Client: My target is bacterial dihydrofolate reductase: MAICMIAAVGKNLELGKGNDLIWHFKDDMAFFKETTMGSSVIMGRKTFESLPKALPRRKNIVITTRKDYEAEGATVVNSIENALKEVDSDNAFIIGGGDIYKQFLPMADKLYLTEIEADCDDAQVFFPAFNKDEYDKELLASYYDKGVHFSHICYTKNNN

The starting design is a 63-residue minibinder: MDKKKFFSQRSVYGLFALYDEWESIGKLDDPKEREEFKRLFEKYKGYFSNYPEFIEELERKLR

Modelled complex:
């Protein structure tokens, strides 16, 4: 089992601001779908509640300490360790939000980042800082859309 | 206690994923189910009001 994280980030690791996304791109939406399809996806309660319904064709695992929390179409757990026990795929994808990314980063095998070459001064949520020297970087694809360059990058943890 | 919000990118991607799934299994051929999807779309379209191209695409798909 590989622990993977997937996120779209700005130049300063910006994830979001309030109720609005900073950037939306069709190619990033396709990448998210293709990369996570058929895998277990792990998320915090806030991220799950932002979905209209559980993501189809993926086992949705929601981490929360709320007592008696019910999540239609998802498996609810109260810890990272219990989330990992519920994974039913070769790869597990952490899909957010910021606190969940921070908790999983120390054990992540791969980071699938959409790196957007723009910044957002009023961002409220950030992806955790990480030491790029601990990873091998692979450029998967590059794009130019709505005046913004962005790339899909895979960082794979070094096995030294 | 935390309130819902902050990360609505998943809302947009989740809504499109749901459309694609319901379309692929023929669920949207039933008028009742199509109206249910339209209700979900209306509930969540405020999350991406700054990105009208996504709204327009789903509106076209739902005609």
């Amino acid at each position: 089992m590989a622990i993977c994280m997937i996120a779209a980030v700005g130049k300063n690791l910006e994830l979001g601001k309030g109720n609005d996304l900073i950037w939306h791109f069709k190619d990033d939406m396709a990448f998210f779908k293709e990369t996570t399809m058929g895998s277990s996806v792990i998320m915090g309660r806030k991220t799950f509640e932002s979905l209209p319904k559980a993501l189809p064709r993926r086992k949705n695992i929601v981490i929360t300490t709320r007592k008696d929390y019910e999540a239609e179409g998802a498996t609810v757990v109260n810890s990272i360790e219990n989330a990992l026990k519920e994974v039913d795929s070769d790869n597990a994808f952490i899909i957010g939000g910021g606190d969940i990314y921070k908790q999983f980063l120390p054990m992540a095998d791969k980071l699938y980042l959409t790196e957007i070459e723009a910044d957002c001064d009023d961002a409220q949520v950030f992806f955790p800082a990480f030491n790029k020297d601990e990873y091998d970087k692979e450029l998967l694809a590059s794009y130019y859309d709505k005046g913004v360059h962005f790339s899909h990058i895979c960082y794979t943890k070094n096995n030294n | 206690m935390d309130k819902k919000k902050f990360f609505s990118q998943r809302s947009v991607y989740g809504l499109f994923a749901l459309y694609d799934e319901w379309e692929s299994i023929g669920k949207l051929d039933d008028p009742k189910e199509r109206e249910e999807f339209k209700r979900l779309f209306e509930k969540y379209k405020g999350y991406f009001s700054n990105y009208p191209e996504f709204i327009e695409e789903l509106e076209r798909k739902l005609r």

What is the site like?

Consultant: The target offers nonpolar side chains such as Ile6, Met29, Phe32 and Ile95, loops carrying Asn19 and Pro52, and several lysines and arginines. All structures and outcomes here are predictions, not measurements.

Client: What happens with leucine in place of the binder's Tyr44?

Consultant: The starting design cannot be placed reliably on the target, so this helix 2 tyrosine has no assignable contacts. The mutant ranks about the same and is just as hard to place. The start remains the incumbent, the best design so far and the base for the next mutant.

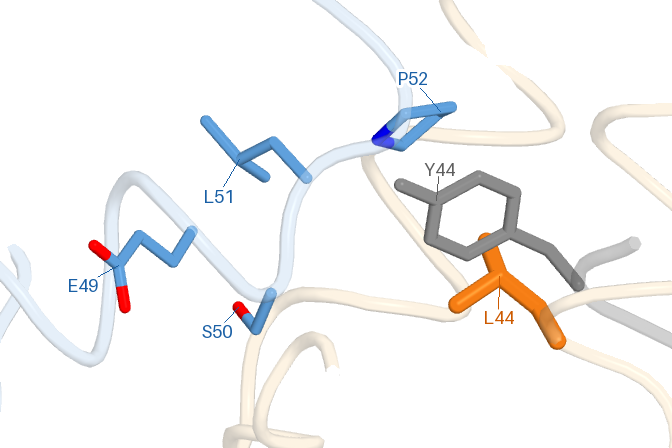
Leucine (orange) in place of Tyr44 (gray), with target residues Glu49 to Pro52 in blue. Throughout, dashed lines are the polar contacts of just the one model drawn; only those that persist from model to model count as bonds in the text.

Client: And leucine in place of Phe48, also in helix 2?

Consultant: The old contacts are again unknown. This mutant ranks higher and becomes the incumbent. Leu48 makes no lasting contact with the target, so its contacts don't explain the gain.

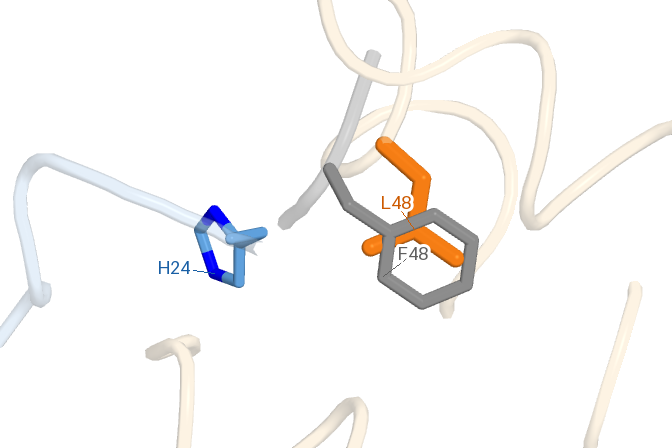
Leucine in place of Phe48, with target His24.

Client: What about alanine in place of Glu57?

Consultant: Glu57, in helix 3, forms a salt bridge with target Lys26. The mutation is expected to reduce affinity. The binder's position becomes uncertain, perhaps because that charge pair helps anchor it.

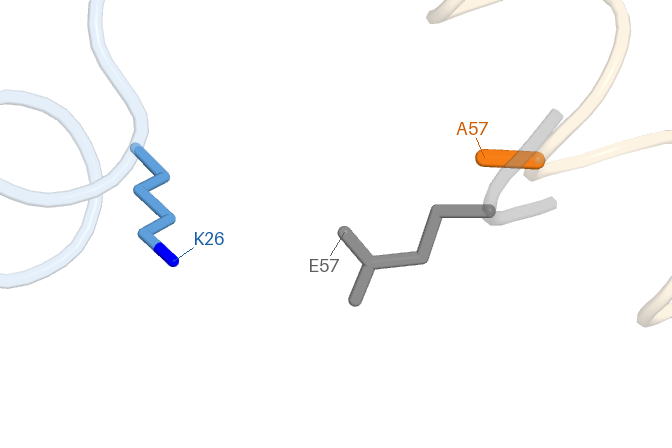
Alanine in place of Glu57, with target Lys26.

Client: Suppose we combine arginine in place of Phe6 with glutamine in place of Glu57?

Consultant: Phe6, in a loop, rests against target Asn19 and Lys46, while Glu57 pairs with target Lys26. Together the mutations are predicted to be harmless, and the incumbent stays. Arg6 meets target Ser50 and the like-charged Lys46, Gln57 has no steady partner, and binder Phe7 picks up target Asn19. New packing may offset the lost salt bridge.

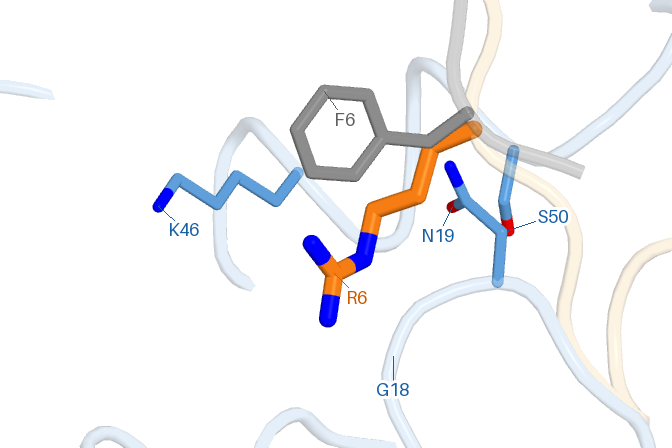
Arginine in place of Phe6, with target Asn19, Lys46 and Ser50.

Client: How does arginine in place of Ser8 fare?

Consultant: This loop serine hydrogen-bonds to target Ser50. The mutant ranks far lower, with no dependable binding mode. A long, charged side chain probably cannot fit where the small hydroxyl does.

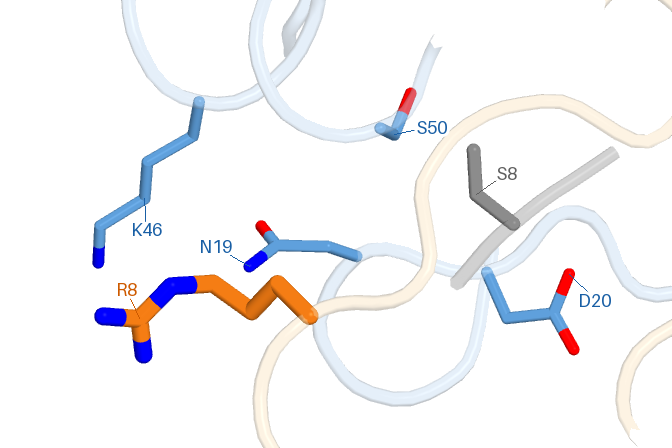
Arginine in place of Ser8, laid onto the earlier pose, with target Asn19, Lys46 and Ser50.

Client: What of proline in place of Gln9, plus lysine in place of Tyr13?

Consultant: Loop residue Gln9 touches target Leu21 and His24. Tyr13, in helix 1, lies against target Asp28, Met29 and Phe32, hydrogen-bonding to the aspartate. The pair is computed to be highly unfavorable and leaves no clear pose. This mutant alone cannot apportion the blame.

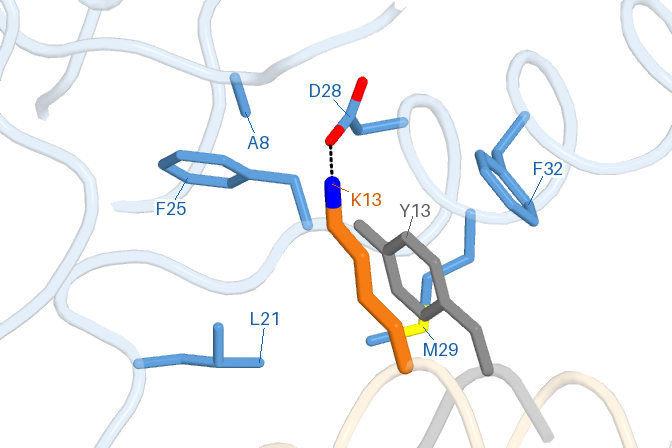
Lysine in place of Tyr13, with target Asp28, Met29 and Phe32.

Client: And tryptophan in place of Asp20?

Consultant: From helix 1, Asp20 makes a salt bridge to target Lys33. The mutation is predicted to be harmful, and the binder no longer docks convincingly. Trading a charge partner for a bulky neutral ring is a plausible cause.

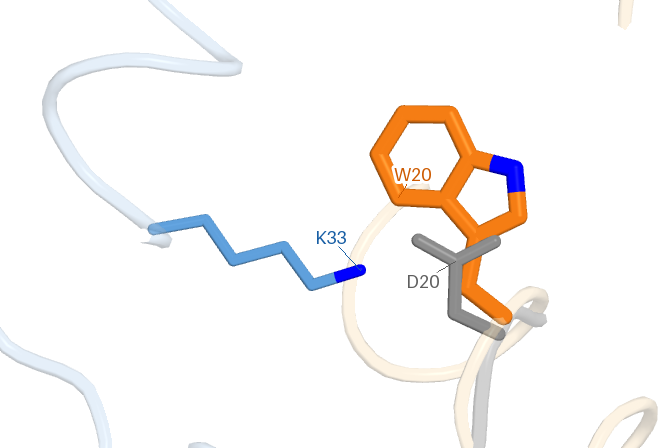
Tryptophan in place of Asp20, with target Lys33.

Client: What does proline in place of Gln9 do alone?

Consultant: Gln9 sits against target Leu21 and His24, as before. Proline is expected to reduce affinity sharply, even without the lysine. No reliable pose emerges, possibly because proline restricts the backbone and distorts the loop leading into helix 1.

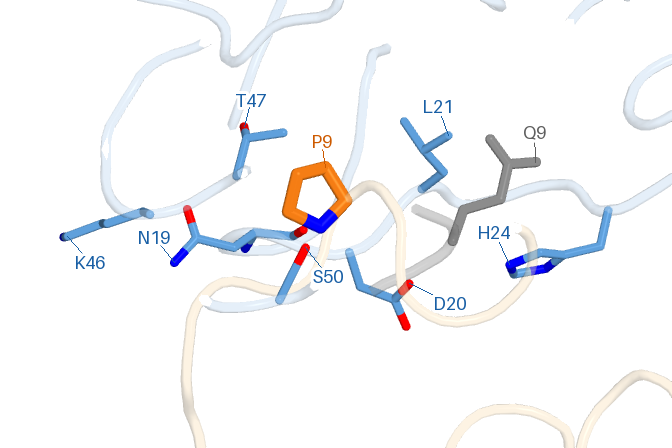
Proline in place of Gln9, laid onto the earlier pose, with target Leu21 and His24.

Client: How about arginine in place of Phe16?

Consultant: This helix 1 ring leans on target Met29. The ranking hardly moves, so the incumbent stays. Arginine keeps that contact, presumably through its nonpolar stem, although binder Phe54 loses its packing against target His24, Phe25 and Lys26.

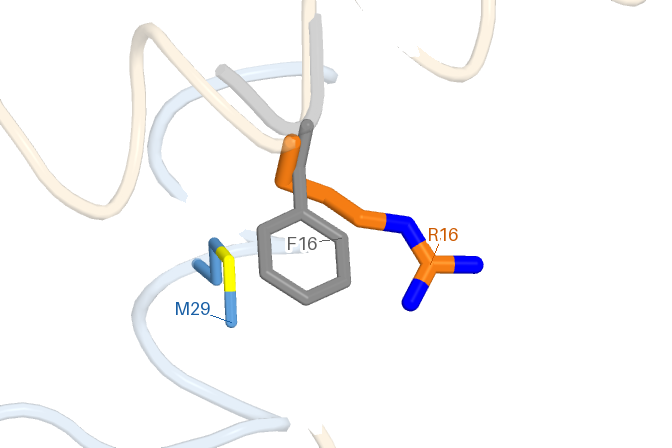
Arginine in place of Phe16, with target Met29.

Client: And arginine in place of Tyr13?

Consultant: The tyrosine bonds to target Asp28 and covers Met29 and Phe32 there. This mutant ranks far lower and cannot be placed with confidence. That largely nonpolar patch seems to prefer an aromatic ring to a flexible, charged chain.

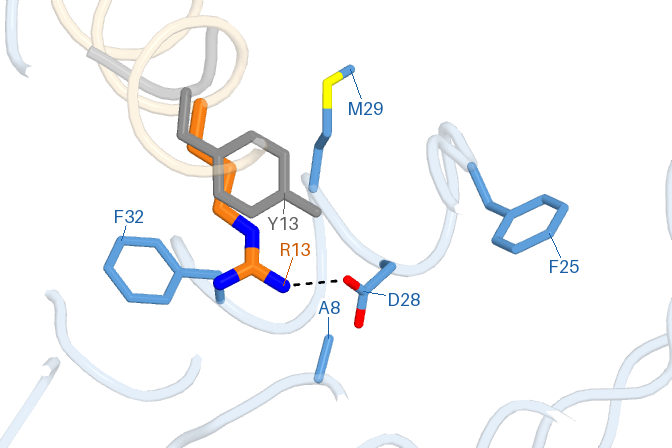
Arginine in place of Tyr13, with target Asp28, Met29 and Phe32.

Client: What about tryptophan in place of Arg10?

Consultant: Arg10, in helix 1, touches target Phe32 and hydrogen-bonds to the target's Tyr101 and Ile95 backbone. Tryptophan is expected to enhance affinity greatly, giving a new incumbent. It packs against target Ile6, Ala7, Phe32 and Ile95 and keeps the backbone bond. Binder Gln9 gains hydrogen bonds to the target's Ala8 backbone and Tyr101, and binder Ser11 to target Ser50. Fuller packing and these neighboring bonds may both contribute in this background.

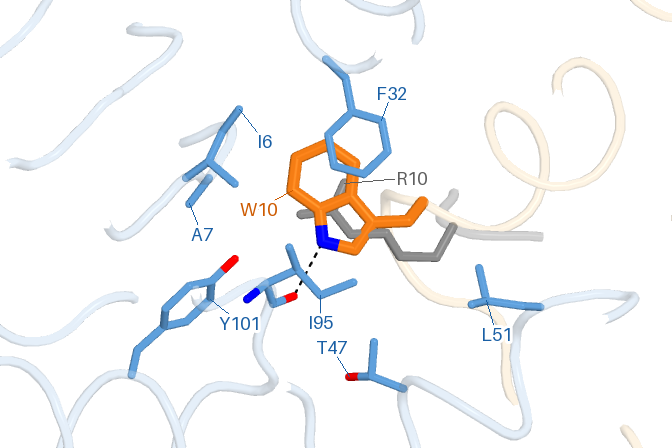
Tryptophan in place of Arg10, with target Ile6, Ala7, Phe32, Ile95 and Tyr101.

Client: Take phenylalanine in place of Tyr13, with isoleucine in place of Leu40.

Consultant: Tyr13 now bonds to the target's Phe25 backbone as well as Asp28, while Leu40, in helix 2, touches target Pro52. The pair is predicted to be helpful, and both mutations enter the incumbent. Phe13 gives up the hydrogen bonds but contacts target Met29, Phe32, Lys33, Leu55 and Arg58. Ile40 only grazes target Pro52 and Lys53. The ring's broader packing could be the reason, but neither mutation is isolated.

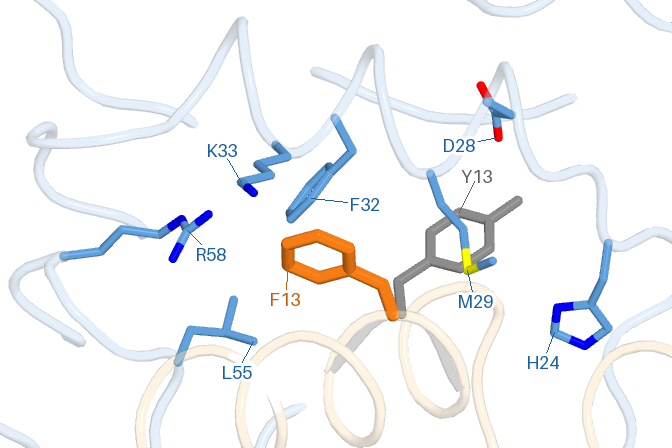
Phenylalanine in place of Tyr13, with target Met29, Phe32, Lys33, Leu55 and Arg58.

Client: In that background, what does arginine in place of Trp10 do?

Consultant: Trp10 occupies the pocket formed by target Ile6, Ala7, Phe32 and Ile95. The reversal is computed to be roughly neutral, and the incumbent keeps tryptophan. Arginine now hydrogen-bonds to the target's Ile6 and Ile95 backbones and Tyr101, and packs against its Phe32, Thr47 and Ile95. It appears better seated than before, so tryptophan's advantage seems to depend on context.

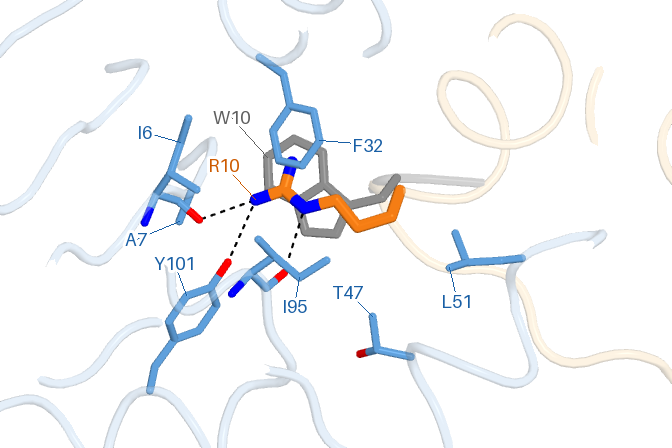
Arginine in place of Trp10, with target Ile6, Phe32, Thr47, Ile95 and Tyr101.

Client: And arginine in place of Phe13?

Consultant: The ring spans the patch around target Met29, Phe32 and Leu55. This mutation is predicted to be very harmful. Arginine gains a salt bridge to target Asp28 but loses target Lys33, Leu55 and Arg58, and binder Ser8 and Gln9 each lose a hydrogen bond. One charge pair apparently cannot replace the ring's fit.

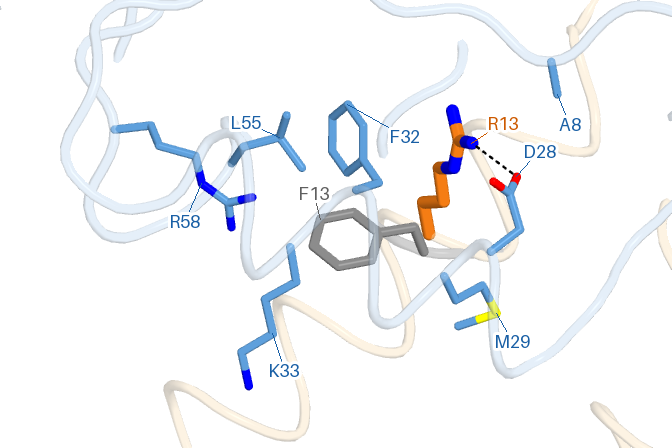
Arginine in place of Phe13, with target Asp28, Met29 and Phe32.

Client: What happens with glutamate in place of Lys5?

Consultant: This loop lysine hydrogen-bonds through its backbone to target Asn19, and also bonds to the backbone of target Glu49. The mutant ranks far lower. Glu5 finds no stable partner, and binder Phe13 loses target Lys33 and Leu55. Repulsion from target Glu49 might dislodge the loop.

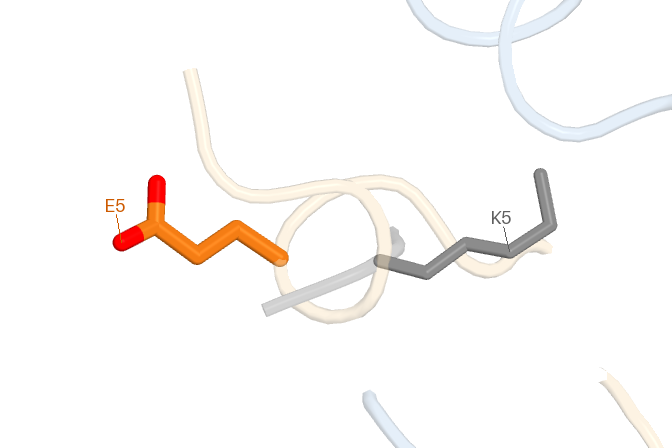
Glutamate in place of Lys5, with the old binder laid onto the new pose and no target residue close enough to draw.

Client: How about aspartate in place of Leu18?

Consultant: Leu18, in helix 1, nestles against target Pro52 and Lys53. Aspartate is computed to be strongly unfavorable, leaving the pose unresolved. Despite the nearby lysine, this spot probably needs nonpolar bulk.

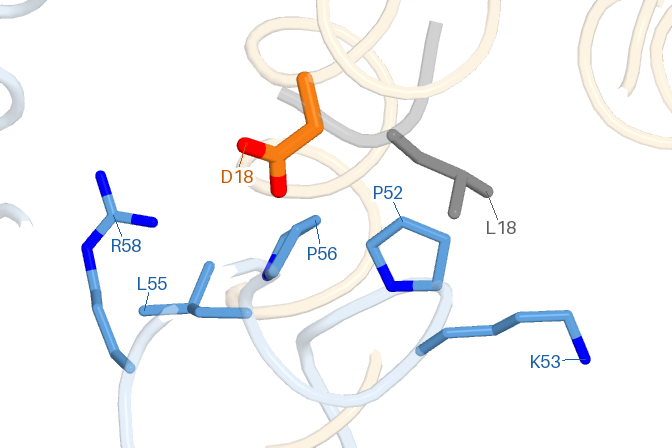
Aspartate in place of Leu18, laid onto the earlier pose, with target Pro52 and Lys53.

Client: And phenylalanine in place of Trp10?

Consultant: Trp10 combines pocket packing with a hydrogen bond to the target's Ile95 backbone. Phenylalanine is expected to reduce affinity greatly. It touches target Phe32, Thr47 and Ile95, but misses Ile6 and Ala7 and makes no such bond. Tryptophan and arginine both donate that bond, suggesting that reach and a donor matter more than aromaticity.

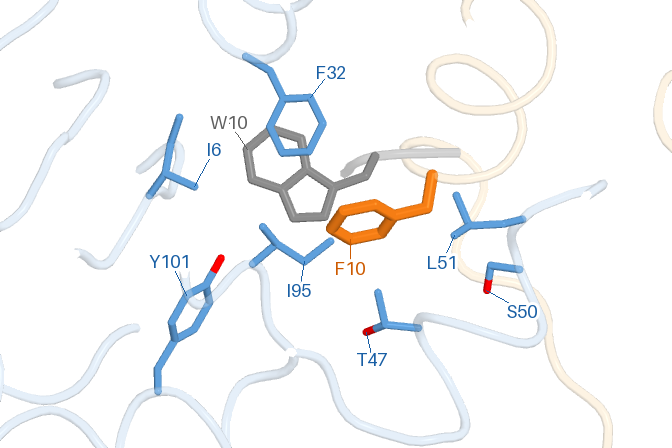
Phenylalanine in place of Trp10, with target Ile6, Phe32, Thr47 and Ile95.

Client: Which design is best overall?

Consultant: The incumbent with Trp10, Phe13, Ile40 and Leu48 ranks far higher than the start and has a confidently predicted interface: MDKKKFFSQWSVFGLFALYDEWESIGKLDDPKEREEFKRIFEKYKGYLSNYPEFIEELERKLR

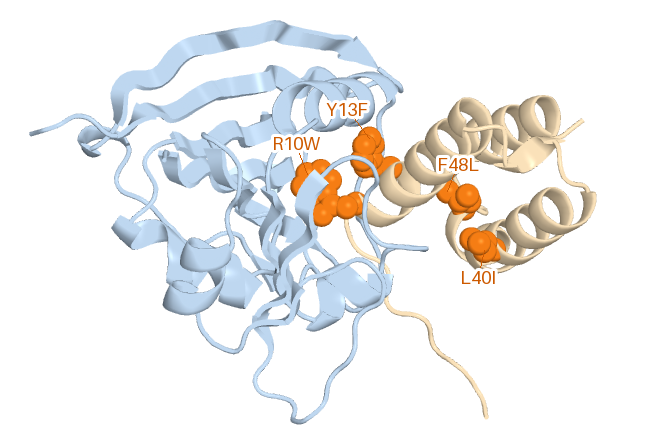
The final complex, with the target pale blue, the binder pale orange and side chains that differ from the start as orange spheres.

Client: So what does this target want from a binder?

Consultant: The predictions favor an interface centered on helix 1 and the loop before it. That means a large hydrogen-bond donor at binder position 10 reaching the target's Ile95 backbone, an aromatic ring at 13 over target Met29 and Phe32, and a nonpolar side chain at 18 against target Pro52. In the binder's loop they favor keeping Lys5, Ser8 and Gln9. Acidic residues at 20 and 57 suit the target's lysines, though neither salt bridge appears in every well-ranked design, and position 16 tolerates arginine.

They argue against glutamate at 5, arginine at 8 or 13, proline at 9, phenylalanine at 10 and aspartate at 18, and less strongly against tryptophan at 20 and alanine at 57.